Substitutions in an antibody Fv directed at an Hpt domain

The target was an Hpt domain-containing protein from Betaproteobacteria: MTDLADFEAKLKLLNAAYIADLPDRLQQIEQEWGQWPLDAWDDERFQTLHRMVHSLTGSGKTFGFALLSEVARTLEEYLKSLAQAKSVPGEEQRKRIKILLENLHQAIRQG

The starting binder was an antibody Fv: VH: DVQLQESGPGLVKPSQSLSLTCTVTGYSITDDYEWNWIRQFPGNELEWMGYIDDEGVPLYNPSLKSRISITRDTSKNQFFLQLNPVTTEDTATYYCAREGNNFFLFDYWGQGTLVTVSA VL: DIKMTQSPSLMSASPGEKVTMTCSASSSVFELYWYQQKPRSSPKPWIYLASLLASGVPARFSGSGSGTSYSLTISSMEAEDAATYYCQQDYGNSITFGAGTKLEIK

This is the structural model for those sequences.
């Protein structure tokens, strides 16, 4: 049916735009993480970073990038655990976040 | 079919606490999604207040941070808004809404309940 | 926080006219949504991801845009399209809505 073909064409364009946007999304996540204070918990920084990562979790599911979505969810859950405790990330927590961010880059290459 | 319905007092005095309940039918609030409170002021401006997710973790609008609490009772499939203290500026229609994990689209809304804050 | 600015705040159109309203963001967003609201009703999902129509939305509606600039277009105004339209972003540190564009039928 012509309506089905039109829908599939729009979905392909959205998927292609999504893939093209992923490097910029990751750059913004990296920049936001780089602005976190070392000595105090910042609720607004957490909320901004969390929402950026949450967006990847959801959009990855929607566009069929399961690995990206799973890695983003792992980072999202880790950030939420720090927020519940108001725990300023120390050296070990920063190393873990860095690894999770590297896993996001890897998931995009495989996707 | 998923339905959300707000309930609670329609009139609250300034400096007191506003408490509202959202009752959800047709879907379990523990299965997926974010369960939101959104209000609409008399001038029709919409403000997102916050949510509680399927794991029971809340996230709040920073503008409300010290006044808001969102909780749930999974056995009744309900989630709750508490706003304390309130002023006349909190007069609004309060909606509960479901937000998808895939995107932050509010796909199901309650009918809304007007809360007037007046001495 | 990301501020959403909708323009115009109020507009009128005759049946059959093309209608375009805009939504701009104070910084780039990636996912932009539109809602339709009629009097005494809750908002309804209308457009997803800037350009996908929600279920039941007439084909005369379309959405476009990227980055900071988005629009909703009605190719040919009908009386039932009279409503207030809100844009919404979900990328900043909170979810924010535009102030709305009220569309009236002439």
């Amino acid at each position: 049916m012509t309506d089905l073909a039109d829908f599939e064409a729009k979905l392909k364009l959205l998927n292609a735009a999504y893939i093209a946007d992923l490097p910029d999304r990751l750059q913004q996540i990296e920049q936001e993480w780089g602005q976190w204070p070392l000595d105090a918990w910042d609720d607004e920084r957490f909320q901004t970073l969390h929402r950026m990562v949450h967006s990847l979790t959801g959009s990855g599911k929607t566009f069929g990038f399961a690995l990206l979505s799973e890695v983003a969810r792992t980072l999202e859950e880790y950030l939420k655990s720090l927020a519940q405790a108001k725990s300023v990330p120390g050296e070990e927590q920063r190393k873990r976040i860095k690894i999770l961010l590297e896993n996001l880059h890897q998931a995009i290459r495989q996707g | 079919d998923v339905q959300l319905q707000e309930s609670g007092p329609g009139l609250v005095k300034p400096s007191q606490s506003l408490s509202l309940t959202c009752t959800v039918t047709g879907y379990s609030i523990t299965d997926d999604y974010e369960w939101n409170w959104i209000r609409q002021f008399p001038g029709n401006e919409l403000e997102w207040m916050g949510y509680i997710d399927d794991e029971g973790v809340p996230l709040y609008n920073p503008s409300l941070k010290s006044r808001i609490s969102i909780t749930r009772d999974t056995s009744k499939n309900q989630f709750f808004l508490q706003l304390n203290p309130v002023t006349t500026e909190d007069t609004a229609t309060y909606y509960c809404a479901r937000e998808g994990n895939n995107f932050f689209l509010f796909d199901y809304w309650g009918q809304g309940t007007l809360v007037t804050v007046s001495a | 926080d990301i501020k959403m600015t909708q323009s115009p705040s109020l507009m009128s159109a005759s049946p059959g006219e093309k209608v375009t309203m805009t939504c701009s963001a104070s910084s780039s967003v990636f996912e932009l949504y539109w809602y339709q609201q009629k009097p005494r009703s809750s908002p309804k999902p209308w457009i997803y991801l800037a350009s996908l129509l929600a279920s039941g939305v007439p084909a005369r509606f379309s959405g476009s845009g990227s980055g900071t600039s988005y629009s909703l277009t009605i190719s040919s105004m009908e009386a039932e399209d009279a409503a207030t339209y809100y844009c919404q972003q979900d990328y900043g540190n909170s979810i924010t809505f535009g102030a709305g564009t009220k569309l009236e039928i002439k």

Residues are numbered sequentially along each chain, not by an antibody scheme, and binder residues are marked VH or VL. All structures and changes in binding came from computation, not experiment.

The site lay across the target's helices. VH faced target Q47, R51, H54 and T62, and formed salt bridges with target K80. VL reached the hydrophobic target residues L14, M52 and F63, along with a polar stretch comprising D21, R25 and Q28. Each round began from the best design so far.

Round 1. VL Y91D replaced a CDR-L3 tyrosine that hydrogen-bonded to target Q28 and lay against both Q28 and M52. Following this substitution, the binder was predicted to bind less tightly, and the starting design was retained. The variant could not be placed reliably on the target, but a short, charged aspartate probably could not cover the surface that the ring had covered.

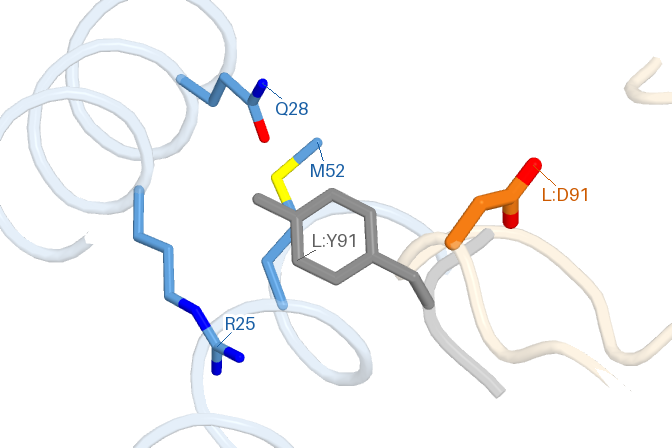
VL Y91D near target R25, Q28 and M52, with the old side chain gray, the new one orange and target residues blue. These views use one predicted model apiece and draw its polar contacts as dashes; a bond that most other predictions lack is treated as absent in the text.

Round 2. VH N101Y changed a CDR-H3 asparagine that only grazed target H54, G58 and K61. The variant was predicted to bind worse than the starting design and was dropped. No dependable model of the complex emerged. A bulky ring may have lacked room here, although no contacts were available to confirm this.

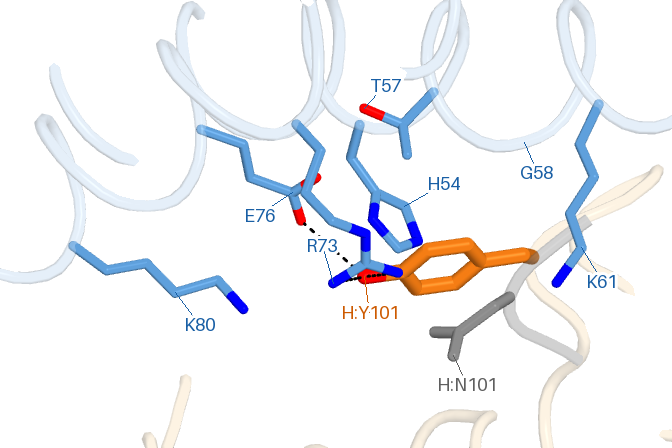
VH N101Y with target residues including H54, G58 and K61.

Round 3. VH D53E + VL Y91N lengthened the CDR-H2 aspartate paired with target K80 and removed the tyrosine lying on target Q28 and M52. The prediction was far worse binding, so the starting design stood. The binding geometry was uncertain, and the two effects could not be separated, though the result agreed with round 1 in suggesting that a small polar residue was a poor replacement for VL Y91.

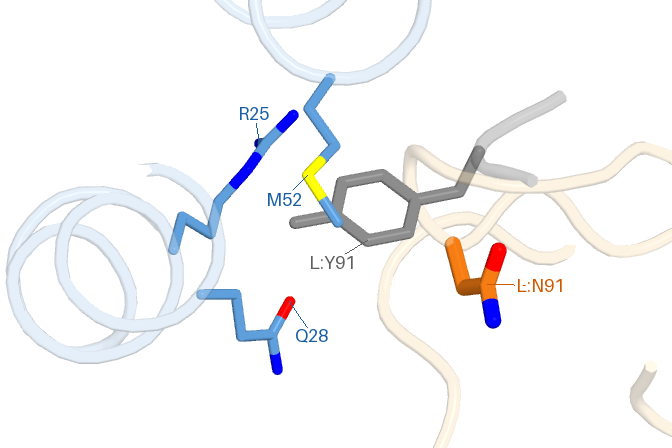
VL Y91N with target R25, Q28 and M52.

Round 4. VH F103Q + VL S51L replaced a CDR-H3 phenylalanine resting on target T62 and a CDR-L2 serine that scarcely reached target K10 and L14. With both included, the binder was expected to outbind the starting design, and it became the best design so far. VL L51 packed against K10 and L14, while VH Q103 only brushed T62. Nearby, VL L52 gained target F7, although VL F30 and VL Y91 lost some packing. Leucine plausibly suited the nonpolar surface of target L14 and the lysine's hydrocarbon stem, but this round isolated neither substitution.

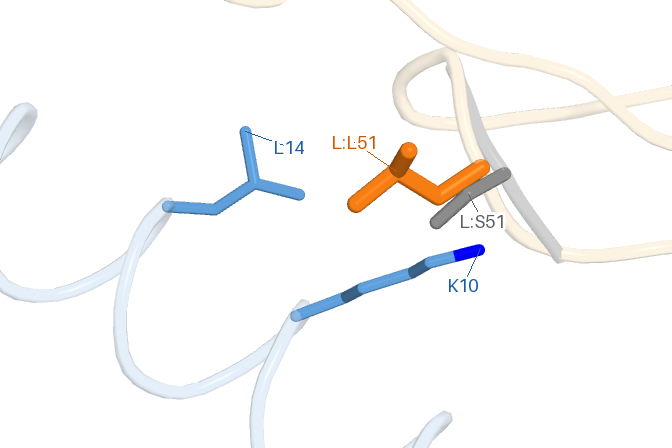
VL S51L with target K10 and L14, the old binder superimposed on the new pose.

Round 5. VL N93S shortened a CDR-L3 asparagine that now made only marginal contact with target R51 and M52. After this change, the binder was predicted to bind about as tightly as the best design so far, which was retained. The serine lay against target T48, and CDR-L2 gained packing, but VH L59 lost target R51. These changes may have offset one another.

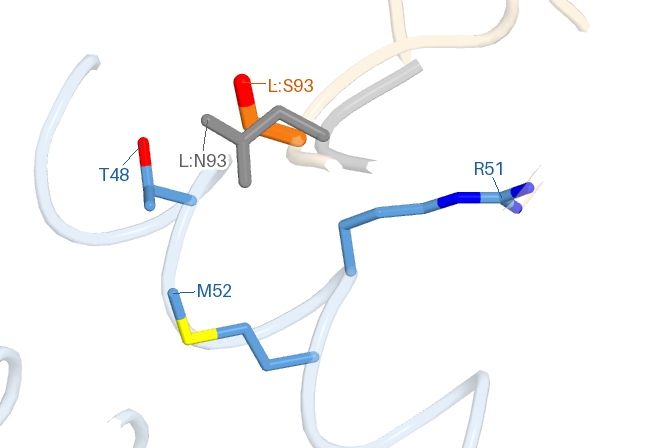
VL N93S with target T48, R51 and M52.

Round 6. VH Q103T + VL E31S altered two lightly engaged residues, the glutamine beside target T62 and the CDR-L1 glutamate beside target S55 and S59. The variant was predicted to bind about as well, and neither substitution was kept. VH T103 still only skimmed T62, and VL S31 skimmed target S59 and F63. One set of weak contacts had apparently been traded for another.

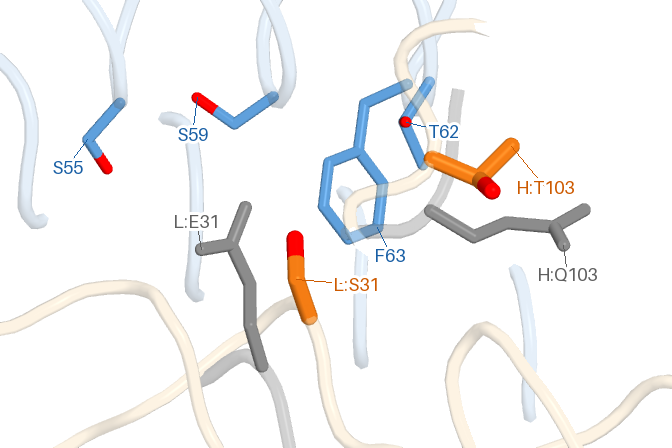
VH Q103T + VL E31S with target S55, S59, T62 and F63.

Round 7. VL E31N put a neutral amide in place of the same glutamate at the edge of target S55 and S59. The computed verdict was better binding, and the substitution was carried forward. The asparagine made only glancing contact with target T62, so the contacts did not explain the gain. Loss of the charge seemed an incomplete explanation, since serine had also removed it, albeit alongside a second substitution.

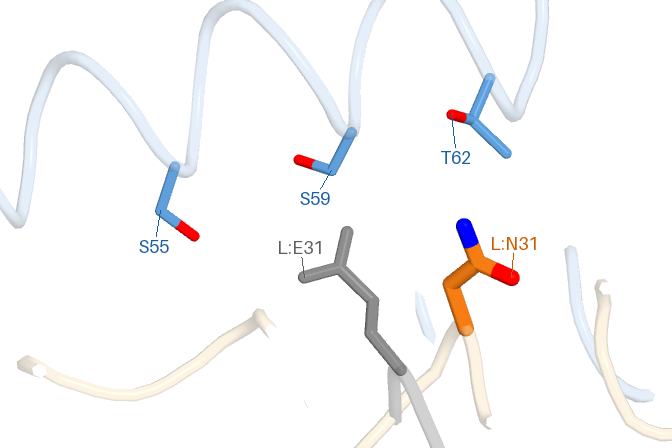
VL E31N with target S55, S59 and T62.

Round 8. VH E99L replaced a CDR-H3 glutamate that just reached target H54. With this leucine present, the binder was expected to outbind the best design so far, and it took that place. The leucine itself had no lasting contact with the target, but the binder shifted. VH E34 hydrogen-bonded to target H54, VH K65 formed a salt bridge with target D43, and VH N102 packed against target K61, while contacts with target F46 and Q84 were lost. The benefit was probably indirect, perhaps because removing a poorly paired charge let the loops settle differently.

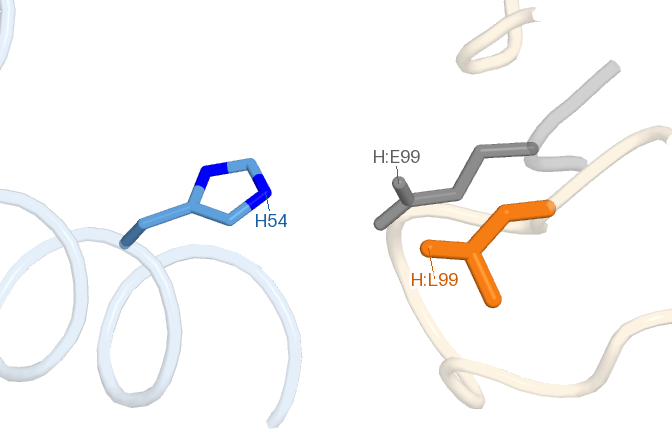
VH E99L with target H54.

Round 9. VH Q103F restored the original phenylalanine where glutamine lightly touched target T62. Following the reversion, predicted binding was about as tight as before, and glutamine stayed. The ring again rested on T62, to no evident advantage. This position therefore seemed tolerant, which suggested that VL S51L had supplied the gain in round 4, although the background had since changed.

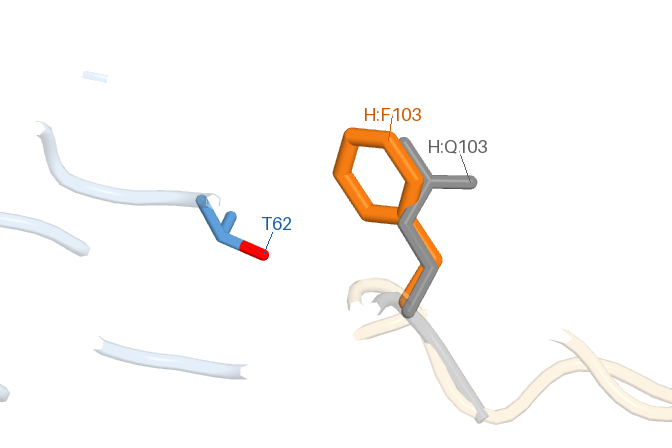
VH Q103F with target T62.

Round 10. VH P58Y replaced a CDR-H2 proline that had no persistent target contact. The variant was predicted to bind far worse and was discarded. The tyrosine packed against target Q47 and made a backbone hydrogen bond to it, and VH E34 gained a salt bridge with target R51. However, the bridges from VH D53 to target K80 and from VH K65 to target D43 disappeared, as did packing between VH L59 and target H50. The rigid proline may have held the loop in a shape that supported those contacts.

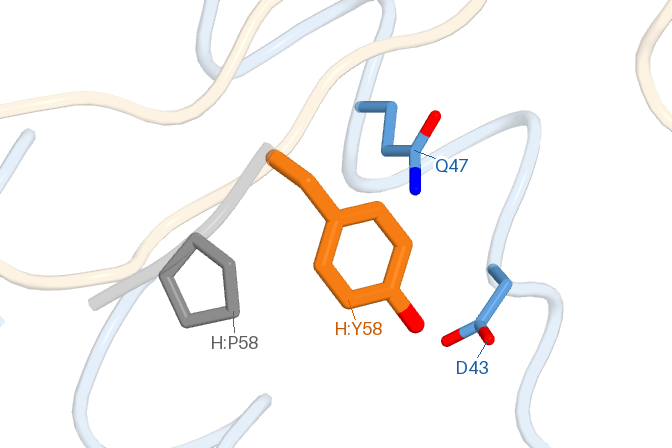
VH P58Y with target D43 and Q47.

Round 11. VH F104W enlarged a CDR-H3 ring seated on target H54, S55 and G58. The prediction was much weaker binding, so phenylalanine was kept. Tryptophan lay on target G58 and T62 instead, and backbone hydrogen bonds from VL L51 to target K10 and from VL G92 to target R51 were lost. Glycine leaves a shallow hollow on a helix, and the one at G58 probably fitted the smaller ring better.

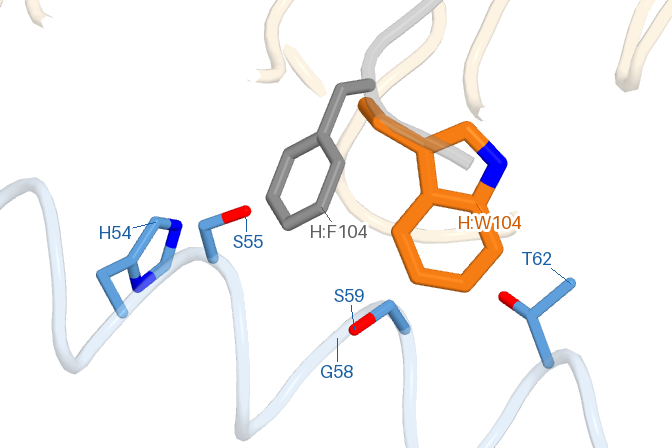
VH F104W with target H54, S55, G58, S59 and T62.

Round 12. VH N102D placed a charge on a CDR-H3 residue that packed against target K61 and made a backbone hydrogen bond to target T62. With aspartate included, the binder was expected to fall far short of the best design so far, and it was set aside. Both contacts survived, and a salt bridge to K61 was added, but VL L51 and VL L52 lost contacts with target K10, and VL Y91 lost target S55. The new ion pair may not have repaid these losses and the cost of stripping water from a carboxylate.

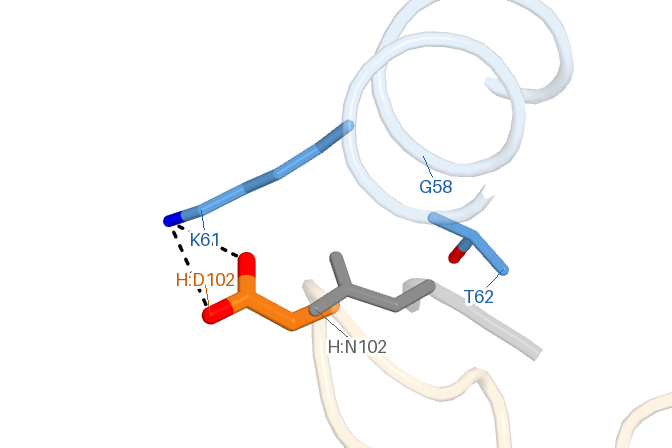
VH N102D with target G58, K61 and T62.

Round 13. VH F104N + VL L51E replaced the ring on target H54, S55 and G58, and the leucine that lay on target L14 and made a backbone hydrogen bond to target K10. Following these substitutions, the binder was predicted to bind far less tightly, and neither was retained. VH N104 only skirted the ring's former seat, while VL E51 kept L14 but lost the bond to K10. Reduced nonpolar packing was a likely cause, though the share of each substitution was unknown.

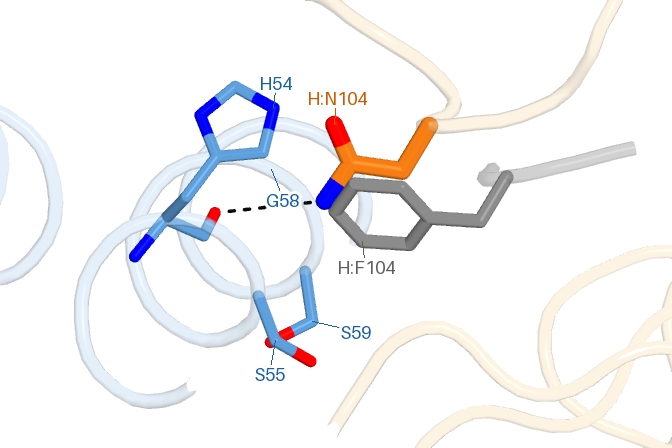
VH F104N with target H54, S55, G58 and S59.

Round 14. VH D53W + VH L59F enlarged two CDR-H2 residues, the aspartate paired with target K80 and the leucine against target Q47, H50 and R51. The variant was predicted to bind far worse and was not kept. Tryptophan lay on target H50, E76 and K80, and phenylalanine on target F46, Q47 and H50. The binder shifted, and although VH D54 took over the bridge to K80, VH lost contacts with target D43, S55 and T62. The combined bulk may have displaced it from a better fit.

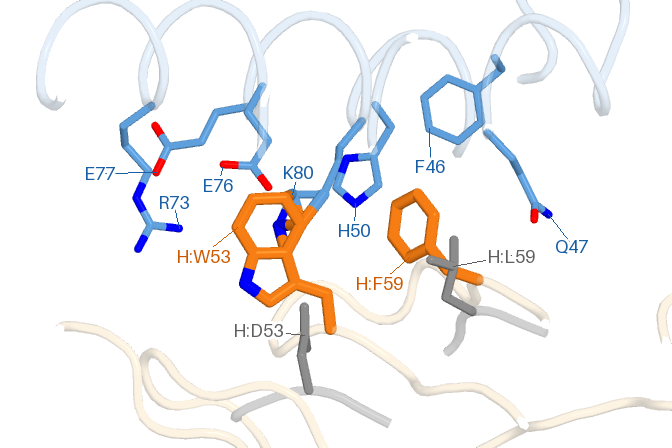
VH D53W + VH L59F with target residues including F46, Q47, H50, E76 and K80.

Round 15. VL F30L + VL S94A changed a CDR-L1 ring lying on target D21 and R25, and a CDR-L3 serine in slight contact with target R51. The computed verdict was worse binding, and both were dropped. Leucine touched target R25 and S55 but no longer D21, while alanine remained at the fringe of R51. Losing the flat ring may have mattered more, but neither substitution was tested alone.

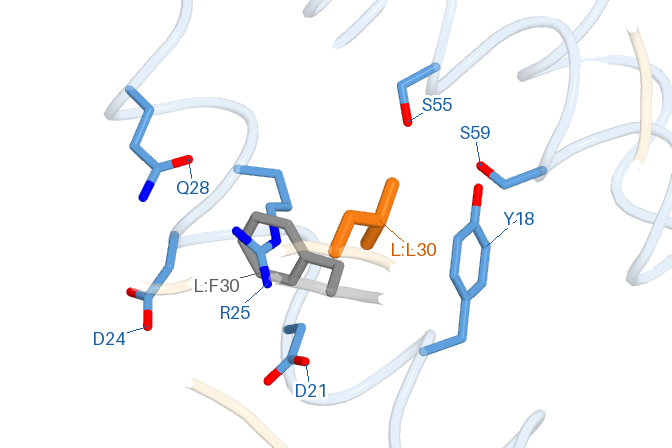
VL F30L with target residues including D21, R25 and S55.

The best design overall came from round 8. It carried VH E99L + VH F103Q + VL E31N + VL S51L, had a confidently modelled interface, and was predicted to bind far better than the starting design.

Its sequence was: VH: DVQLQESGPGLVKPSQSLSLTCTVTGYSITDDYEWNWIRQFPGNELEWMGYIDDEGVPLYNPSLKSRISITRDTSKNQFFLQLNPVTTEDTATYYCARLGNNQFLFDYWGQGTLVTVSA VL: DIKMTQSPSLMSASPGEKVTMTCSASSSVFNLYWYQQKPRSSPKPWIYLALLLASGVPARFSGSGSGTSYSLTISSMEAEDAATYYCQQDYGNSITFGAGTKLEIK

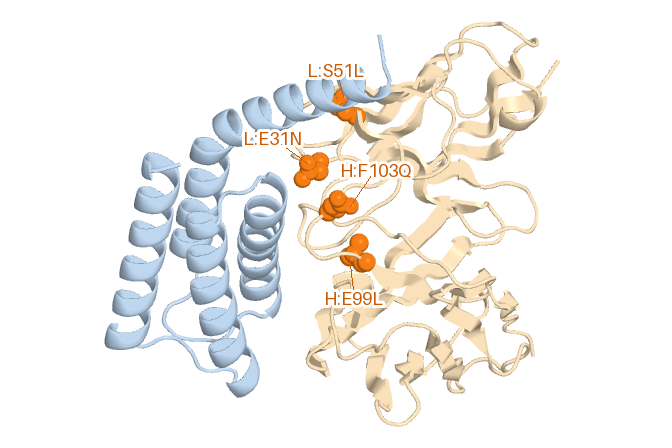
The final complex, with the target pale blue, the binder pale orange and side chains that differ from the start as orange spheres.

Against this target, the predictions favored nonpolar side chains of the appropriate size: phenylalanine at VH 104 over target H54, S55 and G58, and leucine at VL 51, flanked by VL L49 and VL L52, on the patch formed by target F7, K10 and L14. They also favored tyrosine at VL 91 against target Q28 and M52. Paired substitutions gave less direct support to an aromatic ring at VL 30, leucine at VH 59 and aspartate at VH 53 opposite target K80. Polar links from VH E34 to target H54 and from VH K65 to target D43 accompanied the best model but were not tested directly.

The predictions preferred asparagine at VL 31, VH 101 and VH 102, leucine at VH 99 and proline at VH 58, whereas VH 103 appeared tolerant. They argued against adding aromatic bulk to CDR-H2 or at VH 101 and VH 104, replacing the rings at VL 91 and VH 104 with small polar residues, and placing an acid at VH 102, even with a target lysine beside it.